# An antibody Fv against a DUF551 domain-containing protein

A histidine sits in a short helical stretch of this DUF551 domain-containing protein, with aliphatic residues on one side, acidic ones on the other and aromatic rings nearby. This is the site our antibody Fv faces. Every structure here is computed, and every binding outcome is inferred from those structures without measurement.

Target sequence: MNKFLANASAEVLELLDEVADEMVSLFSLSEAEAVARINAQWPEQKFLEDSDIVLHEDAYYWALFIYYDGEVPDWAPSADRSSWVPAPKPEAGTEYWTLG

Starting Fv: VH: QVQLVQSGAEVKKPGASVKVSCKASGYTFLLYAIEWVRQAPRQGLEWMGEINIKYNAKRLNQKFKDRVTMTRDTSTSTVYMELSSLRSEDTAVYYCARTFYSIIFDYWGQGTLVTVSS VL: DIVMTQTPLSLSVTPGQPASISCRSSQSLVRRNRPTGLYWYLHKPGQPPQLLIYEVSNRASGVPDRFSGSGSGTDFTLKISRVEAEDVGVYYCMQAGYYPYTFGGGTKVEIK

Predicted structure:
């Protein structure tokens, strides 16, 4: 079973790995949950172009975007995030949990 | 030919809002981001934020935080920037510009003068 | 925010002579695993700005080879090997490696 459900180029898959690592570090998630959140974000997305615009933004950007469901009021690394509402955890037992 | 055509000049009173449009043509709209940059009289350029069209993802300069809204309409290939609670300091020419990956602001709109005066 | 400082503020150049514009950032622009996000733009009178140089040293499409960029860390330079009348305008550096993107104050280039 592939780690990420997206049909993607090698460069995009490398970015998604970096996003998962960033989410683990920033939000104290398990790797399994970080990967599930990424899979839930773009369940049918194809990233088949080597120059897809997803690559314009870095792993920090996409980690915040995904975890907060696009509601990111302050992009500074030092931002106080205590009042922000995370996206709900993907439902257990869905296909998004490729790492268990 | 790549073109970004902006809406016309606007005169507003302090406290009002302005919504500037930027219509794209000559390229695949979904493959690019659109940036907004302004220039006040006798001042330099100031980045306001960007919208990633394909993913509807936004990054806004904290200076404008609650005052700027960026939206897009993929059916008309148009991006909108709305600035609320206008002040006289917001008098500027507002530009949209396009970005692809590391090629940032490669084509610019003609600019839209917004004048805020009492 | 990263402050971008340009010198000189203006220069007056005899046609055919070289020109050099300095841009200094308040912090290193080196990024992990990404090229340095340093850019140059020209704002000619009556036109929108145009991209000249991306990622320190790469000329944008259609930009003549008399324009070149160089530098690293905090110090960057735009050079024009032979200034022509069409090069008149205000030159801006910009960093896009760190939030938010920030521009230098501009360098006005005039013909003597």
């Amino acid at each position: 079973m592939n780690k990420f459900l997206a049909n993607a180029s090698a460069e995009v898959l490398e970015l998604l790995d970096e996003v998962a690592d960033e989410m683990v570090s920033l939000f104290s998630l398990s790797e399994a949950e970080a990967v599930a959140r990424i899979n839930a974000q773009w369940p049918e997305q194809k990233f088949l172009e080597d120059s897809d615009i997803v690559l314009h933004e870095d792993a920090y950007y996409w980690a915040l975007f995904i975890y907060y469901d696009g509601e990111v009021p302050d992009w500074a690394p030092s931002a106080d995030r205590s009042s922000w509402v995370p996206a709900p955890k993907p439902e257990a037992g869905t296909e998004y949990w490729t790492l268990g | 030919q790549v073109q970004l055509v902006q809406s016309g000049a606007e005169v507003k009173k302090p406290g009002a809002s302005v919504k500037v449009s930027c219509k794209a043509s000559g390229y695949t709209f979904l493959l690019y981001a659109i940036e907004w940059v302004r220039q006040a009289p006798r001042q330099g350029l100031e980045w306001m934020g960007e919208i990633n069209i394909k993913y509807n993802a936004k990054r806004l300069n904290q200076k404008f935080k609650d005052r700027v809204t960026m939206t897009r309409d993929t059916s008309t290939s148009t991006v909108y920037m709305e600035l609320s609670s206008l002040r006289s300091e917001d008098t500027a020419v507002y530009y949209c510009a396009r970005t692809f990956y590391s090629i940032i602001f490669d084509y610019w709109g003609q600019g839209t003068l917004v004048t805020v005066s009492s | 925010d990263i402050v971008m400082t340009q010198t000189p503020l203006s220069l007056s150049v005899t046609p055919g002579q070289p020109a050099s514009i300095s841009c200094r950032s308040s912090q290193s622009l080196v990024r992990r695993n990404r090229p340095t996000g340093l850019y140059w733009y020209l704002h000619k009178p009556g036109q929108p700005p145009q991209l000249l140089i991306y990622e320190v040293s790469n000329r944008a499409s259609g930009v003549p080879d008399r324009f070149s960029g160089s530098g690293s860390g905090t110090d960057f330079t735009l050079k024009i090997s032979r200034v022509e009348a069409e090069d008149v305008g205000v030159y801006y550096c910009m960093q896009a490696g760190y939030y938010p993107y920030t521009f230098g104050g501009g360098t006005k280039v005039e013909i003597k």

Numbering is sequential along each chain. HC and LC mark the antibody's heavy and light chains, and unprefixed residues belong to the target.

At the start, the histidine, H56, hydrogen-bonds to HC E50 and lies against CDR-H3, while CDR-H2 covers a hydrophobic patch that includes W42, F47, I53 and W62. Each candidate is compared with the parent sequence, the best design up to that point.

## HC T99→N

With HC T99→N, affinity for the target is predicted to decrease. The CDR-H3 threonine rests against H56, and the more polar asparagine may suit that contact less well. The candidate cannot be placed reliably on the target, so this remains a guess, and threonine stays.

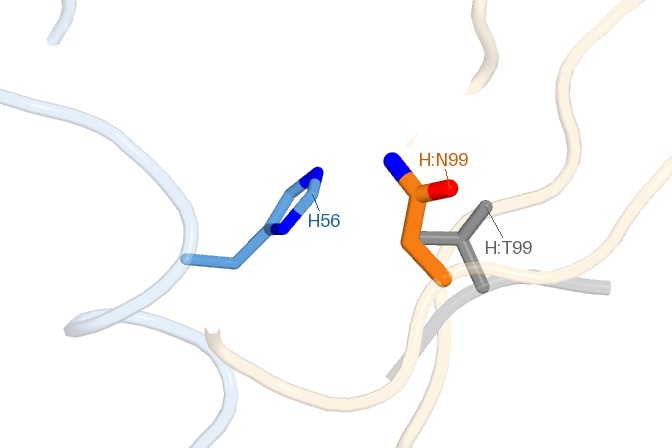
HC T99→N beside H56, with the old side chain gray, the new one orange and the target blue. Each close-up shows one of several predicted models, with close polar atoms joined by dashes; only those that persist from model to model count as bonds in the text.

## HC Y55→F

Compared with the parent sequence, the candidate carrying HC Y55→F shows a gain in predicted affinity. The CDR-H2 tyrosine lies against W42, Q45, F47, I53, V54 and W62 and hydrogen-bonds to D52. Phenylalanine retains only W42, F47, V54 and W62. Nearby, HC A57 loses W62, and the HC K58 backbone loses its hydrogen bond to Y61.

Those losses do not explain a gain, but a plain ring may be cheaper to bury in this greasy patch than one bearing a hydroxyl. The mutation is carried forward.

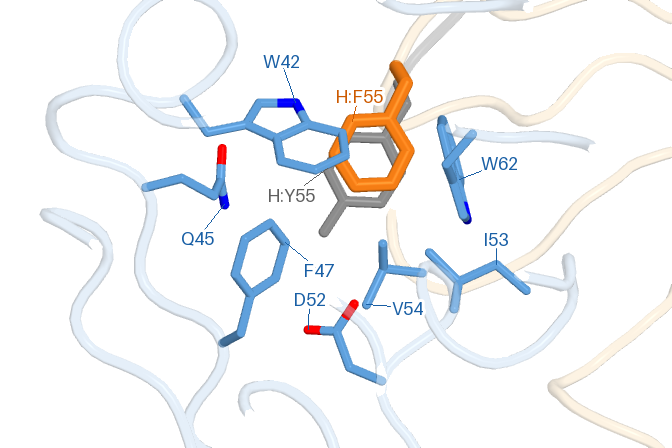
HC Y55→F among target residues W42, Q45, F47, D52, I53, V54 and W62.

## HC Y32→K + HC N52→L

For HC Y32→K + HC N52→L, modelled binding improves greatly. HC position 32, in CDR-H1, only grazes I53 before and after. In CDR-H2, the asparagine merely brushes I53 and W62, whereas leucine settles against both and against H56. HC A57 regains W62, the HC K58 backbone bond to Y61 returns, and LC Y99 gains a hydrogen bond to E57.

Leucine filling a hydrophobic gap is a plausible reading, though neither mutation is tested alone. Both enter the parent sequence.

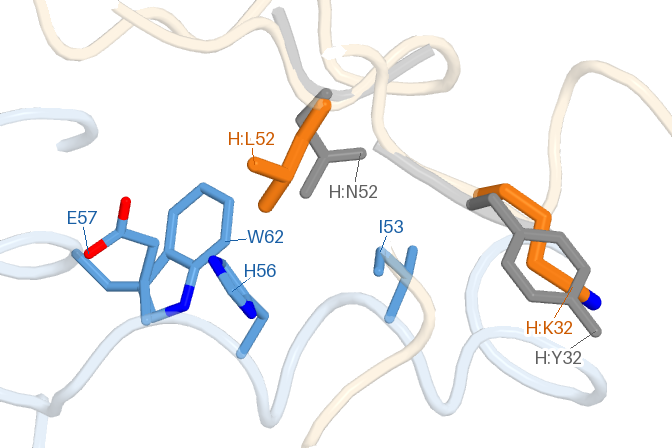
HC Y32→K + HC N52→L with target residues I53, H56, E57 and W62.

## HC F55→I + HC I104→L

With HC F55→I + HC I104→L, the Fv is predicted to bind far less tightly. In the parent sequence, HC F55 nestles among W42, F47, I53, V54 and W62, while HC I104 in CDR-H3 hardly reaches H56. The candidate has no trustworthy bound arrangement. A shorter, branched side chain may be a poor substitute for the ring, but the two effects cannot be separated. Neither mutation is kept.

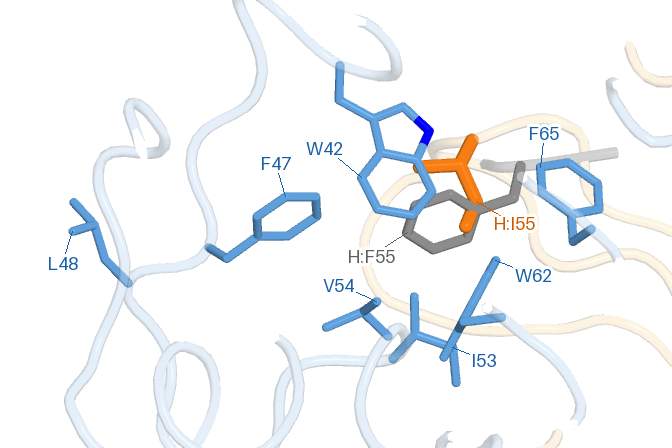
HC F55→I with target residues including W42, F47, V54 and W62.

## HC F55→Y + HC R59→Y

After HC F55→Y + HC R59→Y, the Fv shows a large loss in computed affinity. The first mutation restores the hydroxyl already disfavored in the hydrophobic patch. The second removes a CDR-H2 arginine that forms salt bridges with E57 and D58 and lies along Y61 and W75. Both could contribute, although the model leaves the new contacts uncertain. The parent sequence stands.

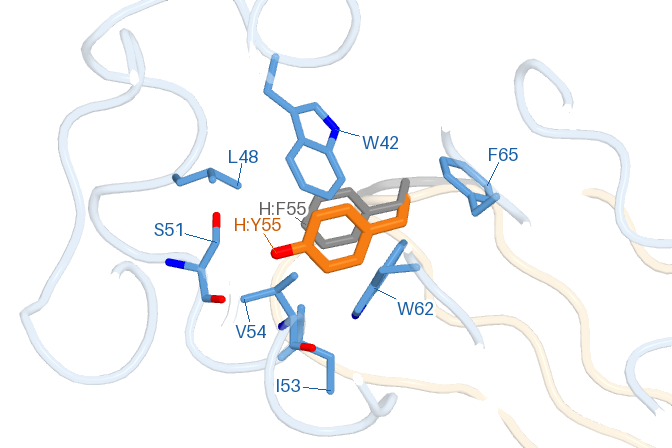
HC F55→Y, overlaid on the earlier design's pose, near W42, I53, V54, W62 and F65.

## HC R59→Y + LC P100→N

Swap in HC R59→Y + LC P100→N and the predicted result is a much weaker binder. Tyrosine cannot supply arginine's charge to E57 and D58. The CDR-L3 proline only skims W75, though it might help shape its loop. No dependable placement emerges to show what either replacement does, and both are dropped.

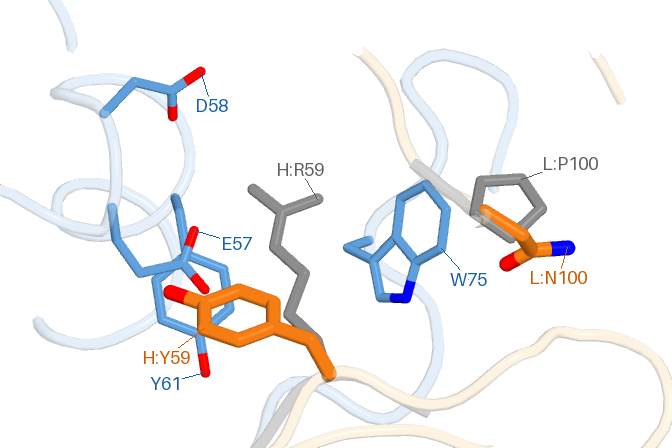
HC R59→Y + LC P100→N, overlaid on the earlier design's pose, with E57, D58, Y61 and W75.

## HC A57→Q

With HC A57→Q, affinity is expected to fall sharply. This CDR-H2 alanine tucks against Y61, W62 and F65 on a target helix. Glutamine keeps only F65, and the HC K58 backbone bond to Y61 disappears. Probably a methyl group lets the loop approach closely, while a longer side chain holds it off. Alanine stays.

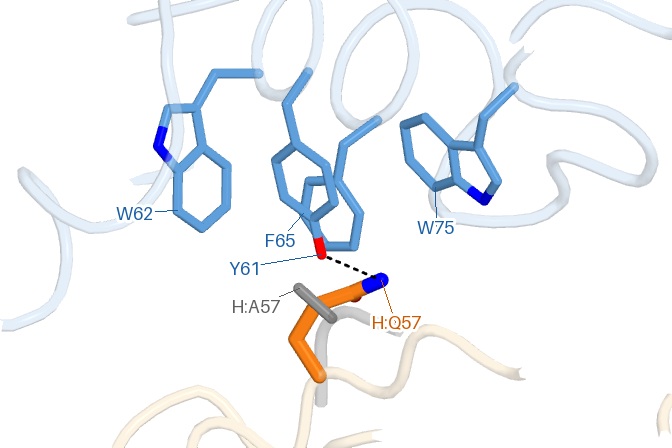
HC A57→Q with target residues Y61, W62, F65 and W75.

## HC K54→P

Against the parent sequence, the candidate carrying HC K54→P shows a loss of predicted affinity. The lysine makes only glancing contact with F47 here. Proline reaches I53, but HC L52 loses its own contact with that residue. Proline's restricted backbone may bend CDR-H2 into a less useful shape, and the mutation is not kept.

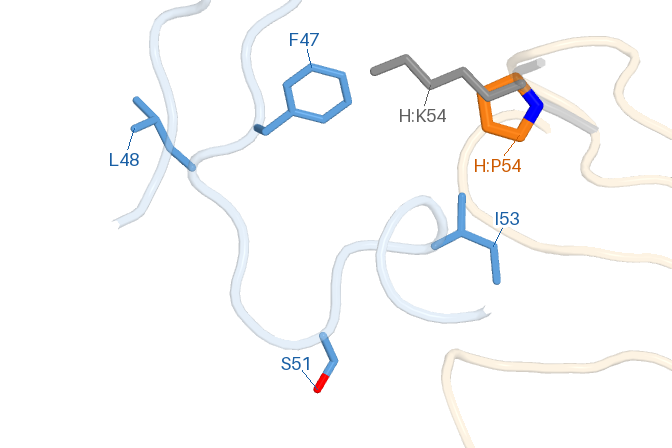
HC K54→P with target residues F47, L48, S51 and I53.

## HC A33→S

For HC A33→S, modelled binding deteriorates greatly. The CDR-H1 alanine sits against I53, which serine scarcely touches. A hydroxyl is probably unwelcome beside that aliphatic side chain, though so modest a contact change does not fully explain so large a loss. Alanine is retained.

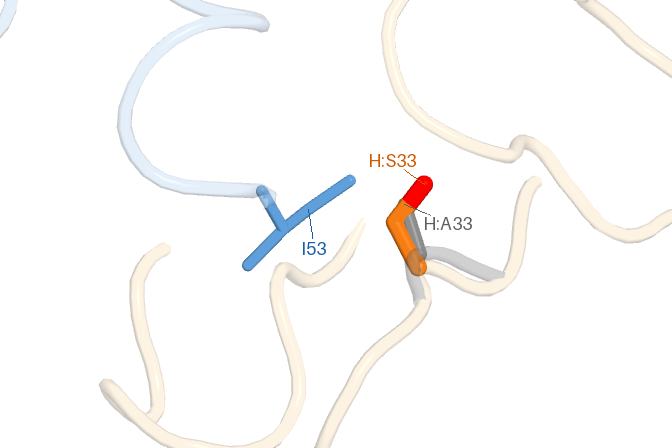
HC A33→S beside target residue I53.

## HC K32→R + HC R59→N

With HC K32→R + HC R59→N, the Fv is predicted to bind much less tightly. HC R32 remains peripheral, brushing S51 as well as I53. HC N59 hydrogen-bonds to E57 and Y61 and still lies against Y61, but gives up the salt bridges and W75. HC A57 also loses Y61 and W62, and the HC K58 backbone bond goes.

New contacts, from HC K54 to Q45 and from LC R34 to the H56 backbone, apparently do not compensate. Lost charge pairing is a likely cause, though it is not isolated here. Neither mutation is kept.

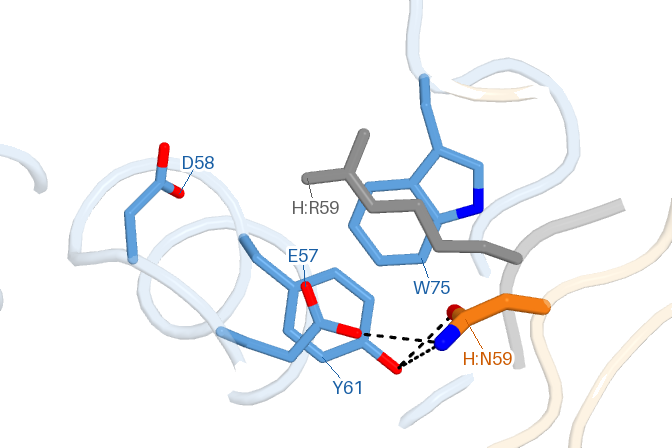
HC R59→N with target residues E57, D58, Y61 and W75.

## HC A57→L

After HC A57→L, the Fv shows a large drop in computed affinity. Leucine keeps W62 and F65 but loses Y61, and the HC K58 backbone bond to Y61 breaks again. Since polar glutamine and nonpolar leucine fare alike, size looks like the problem. The parent sequence keeps alanine.

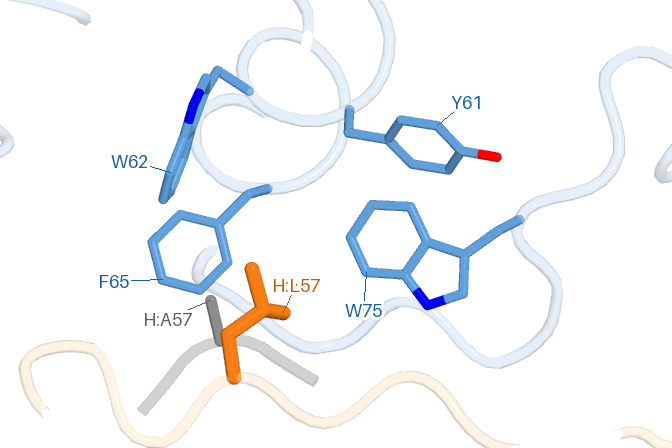
HC A57→L with target residues Y61, W62, F65 and W75.

## HC Y101→M

Swap in HC Y101→M and the Fv ends up a weaker binder in the prediction. The CDR-H3 tyrosine leans on L55 and makes a backbone hydrogen bond with H56. Methionine preserves only the L55 contact, suggesting that the rigid ring helps position the backbone. Tyrosine stays.

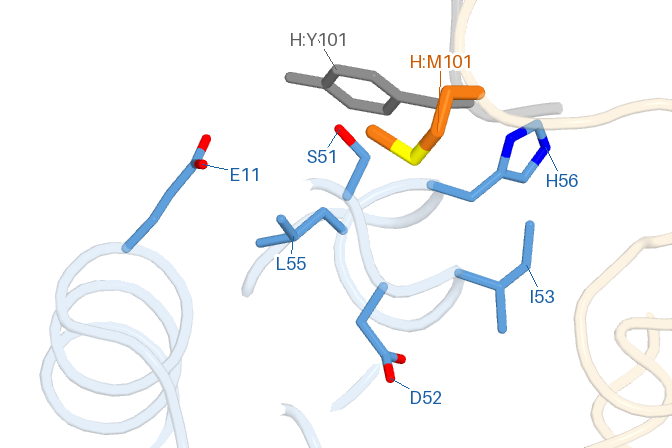
HC Y101→M with target residues including E11, S51, L55 and H56.

## HC R59→Y

With HC R59→Y alone, affinity is expected to decrease steeply. This mutation is therefore sufficient for a large predicted loss without either earlier partner. The bound geometry is again unresolved, but the likely reason is that a neutral ring cannot replace arginine's salt bridges to E57 and D58. Arginine is retained.

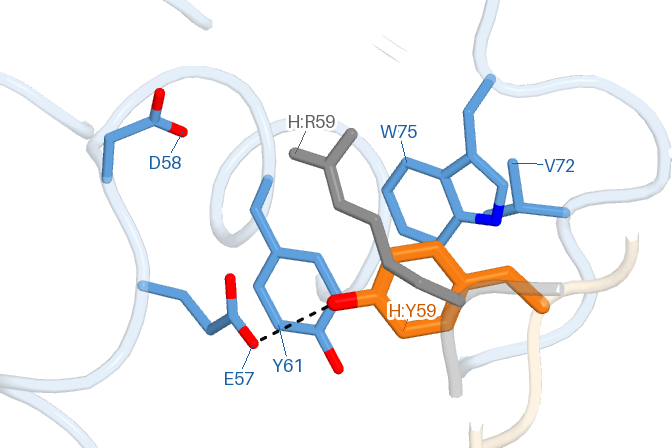
HC R59→Y with target residues E57, D58, Y61, V72 and W75.

## HC F55→W

Compared with the parent sequence, the candidate carrying HC F55→W has lower predicted affinity. Tryptophan keeps all of phenylalanine's partners and adds F65, while the HC K58 backbone gains a hydrogen bond to W75. The contacts do not account for the loss; perhaps the bulkier indole fits only with some strain. Phenylalanine stays.

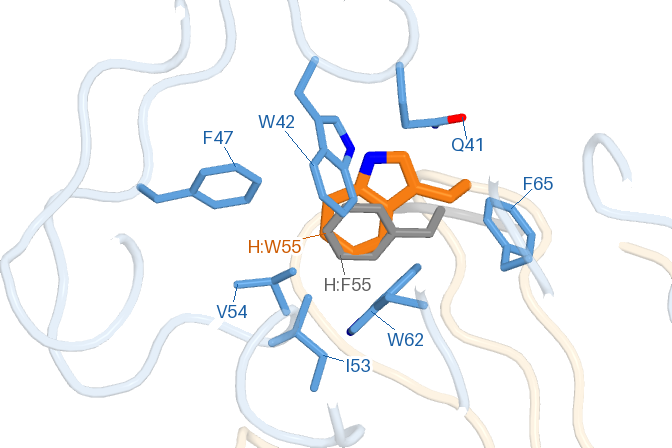
HC F55→W with target residues including W42, F47, W62 and F65.

## HC F100→S

For HC F100→S, modelled binding improves. Although this CDR-H3 phenylalanine touches S51 in the starting Fv, it has no persistent target contact in the parent sequence, and neither does serine. Contacts therefore offer no explanation, and an indirect effect on the loop is only a possibility. The mutation is carried forward.

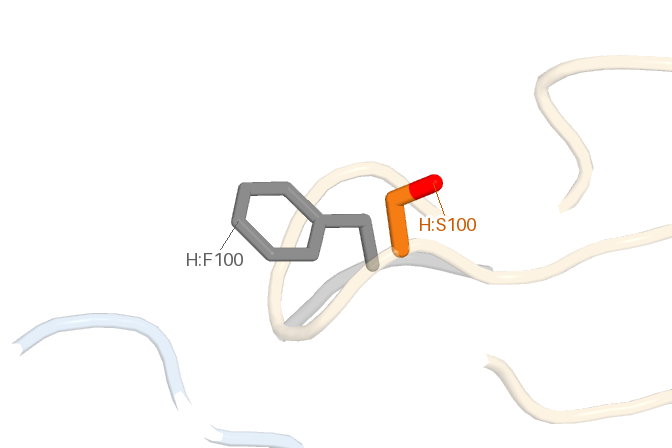
HC F100→S, with no target residue near enough to be drawn.

## The resulting Fv and what the target asks for

The best design carries HC Y32→K + HC N52→L + HC Y55→F + HC F100→S. It is predicted to bind far better than the start, with a confidently modelled interface.

Final Fv: VH: QVQLVQSGAEVKKPGASVKVSCKASGYTFLLKAIEWVRQAPRQGLEWMGEILIKFNAKRLNQKFKDRVTMTRDTSTSTVYMELSSLRSEDTAVYYCARTSYSIIFDYWGQGTLVTVSS VL: DIVMTQTPLSLSVTPGQPASISCRSSQSLVRRNRPTGLYWYLHKPGQPPQLLIYEVSNRASGVPDRFSGSGSGTDFTLKISRVEAEDVGVYYCMQAGYYPYTFGGGTKVEIK

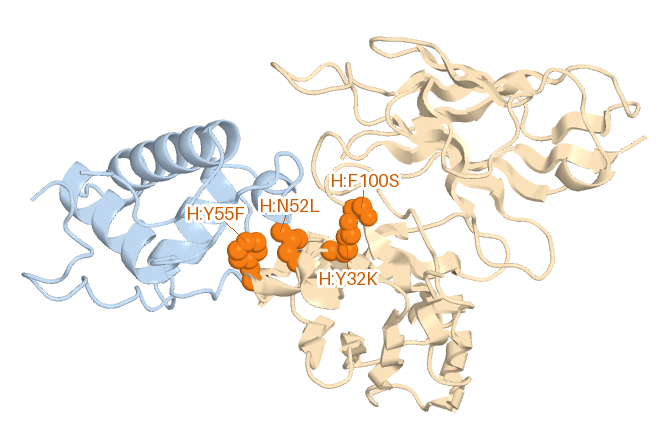
The whole final complex, with the target pale blue, the Fv pale orange and side chains that differ from the start as orange spheres.

The predictions favor an interface carried mainly by CDR-H2. The hydrophobic patch prefers phenylalanine at HC 55, and leucine at HC 52, tested only alongside HC K32, spans I53, H56 and W62. Alanine at HC 57 appears to let the neighboring backbone reach Y61. Arginine at HC 59 suits both the acidic E57 and D58 and the aromatic Y61 and W75.

Around H56, the final model places hydrogen bonds from HC E50, LC Y99 and LC Y101, none of them varied here. The comparisons also favor threonine at HC 99, serine over phenylalanine at HC 100, tyrosine at HC 101 against L55, and alanine at HC 33 beside I53.

They argue against extra bulk at HC 57, a neutral replacement at HC 59, a hydroxyl at HC 33 or HC 55, proline at HC 54 and tryptophan at HC 55. On this surface, the predictions favor side chains matched in size and polarity, even over those that touch more of the target.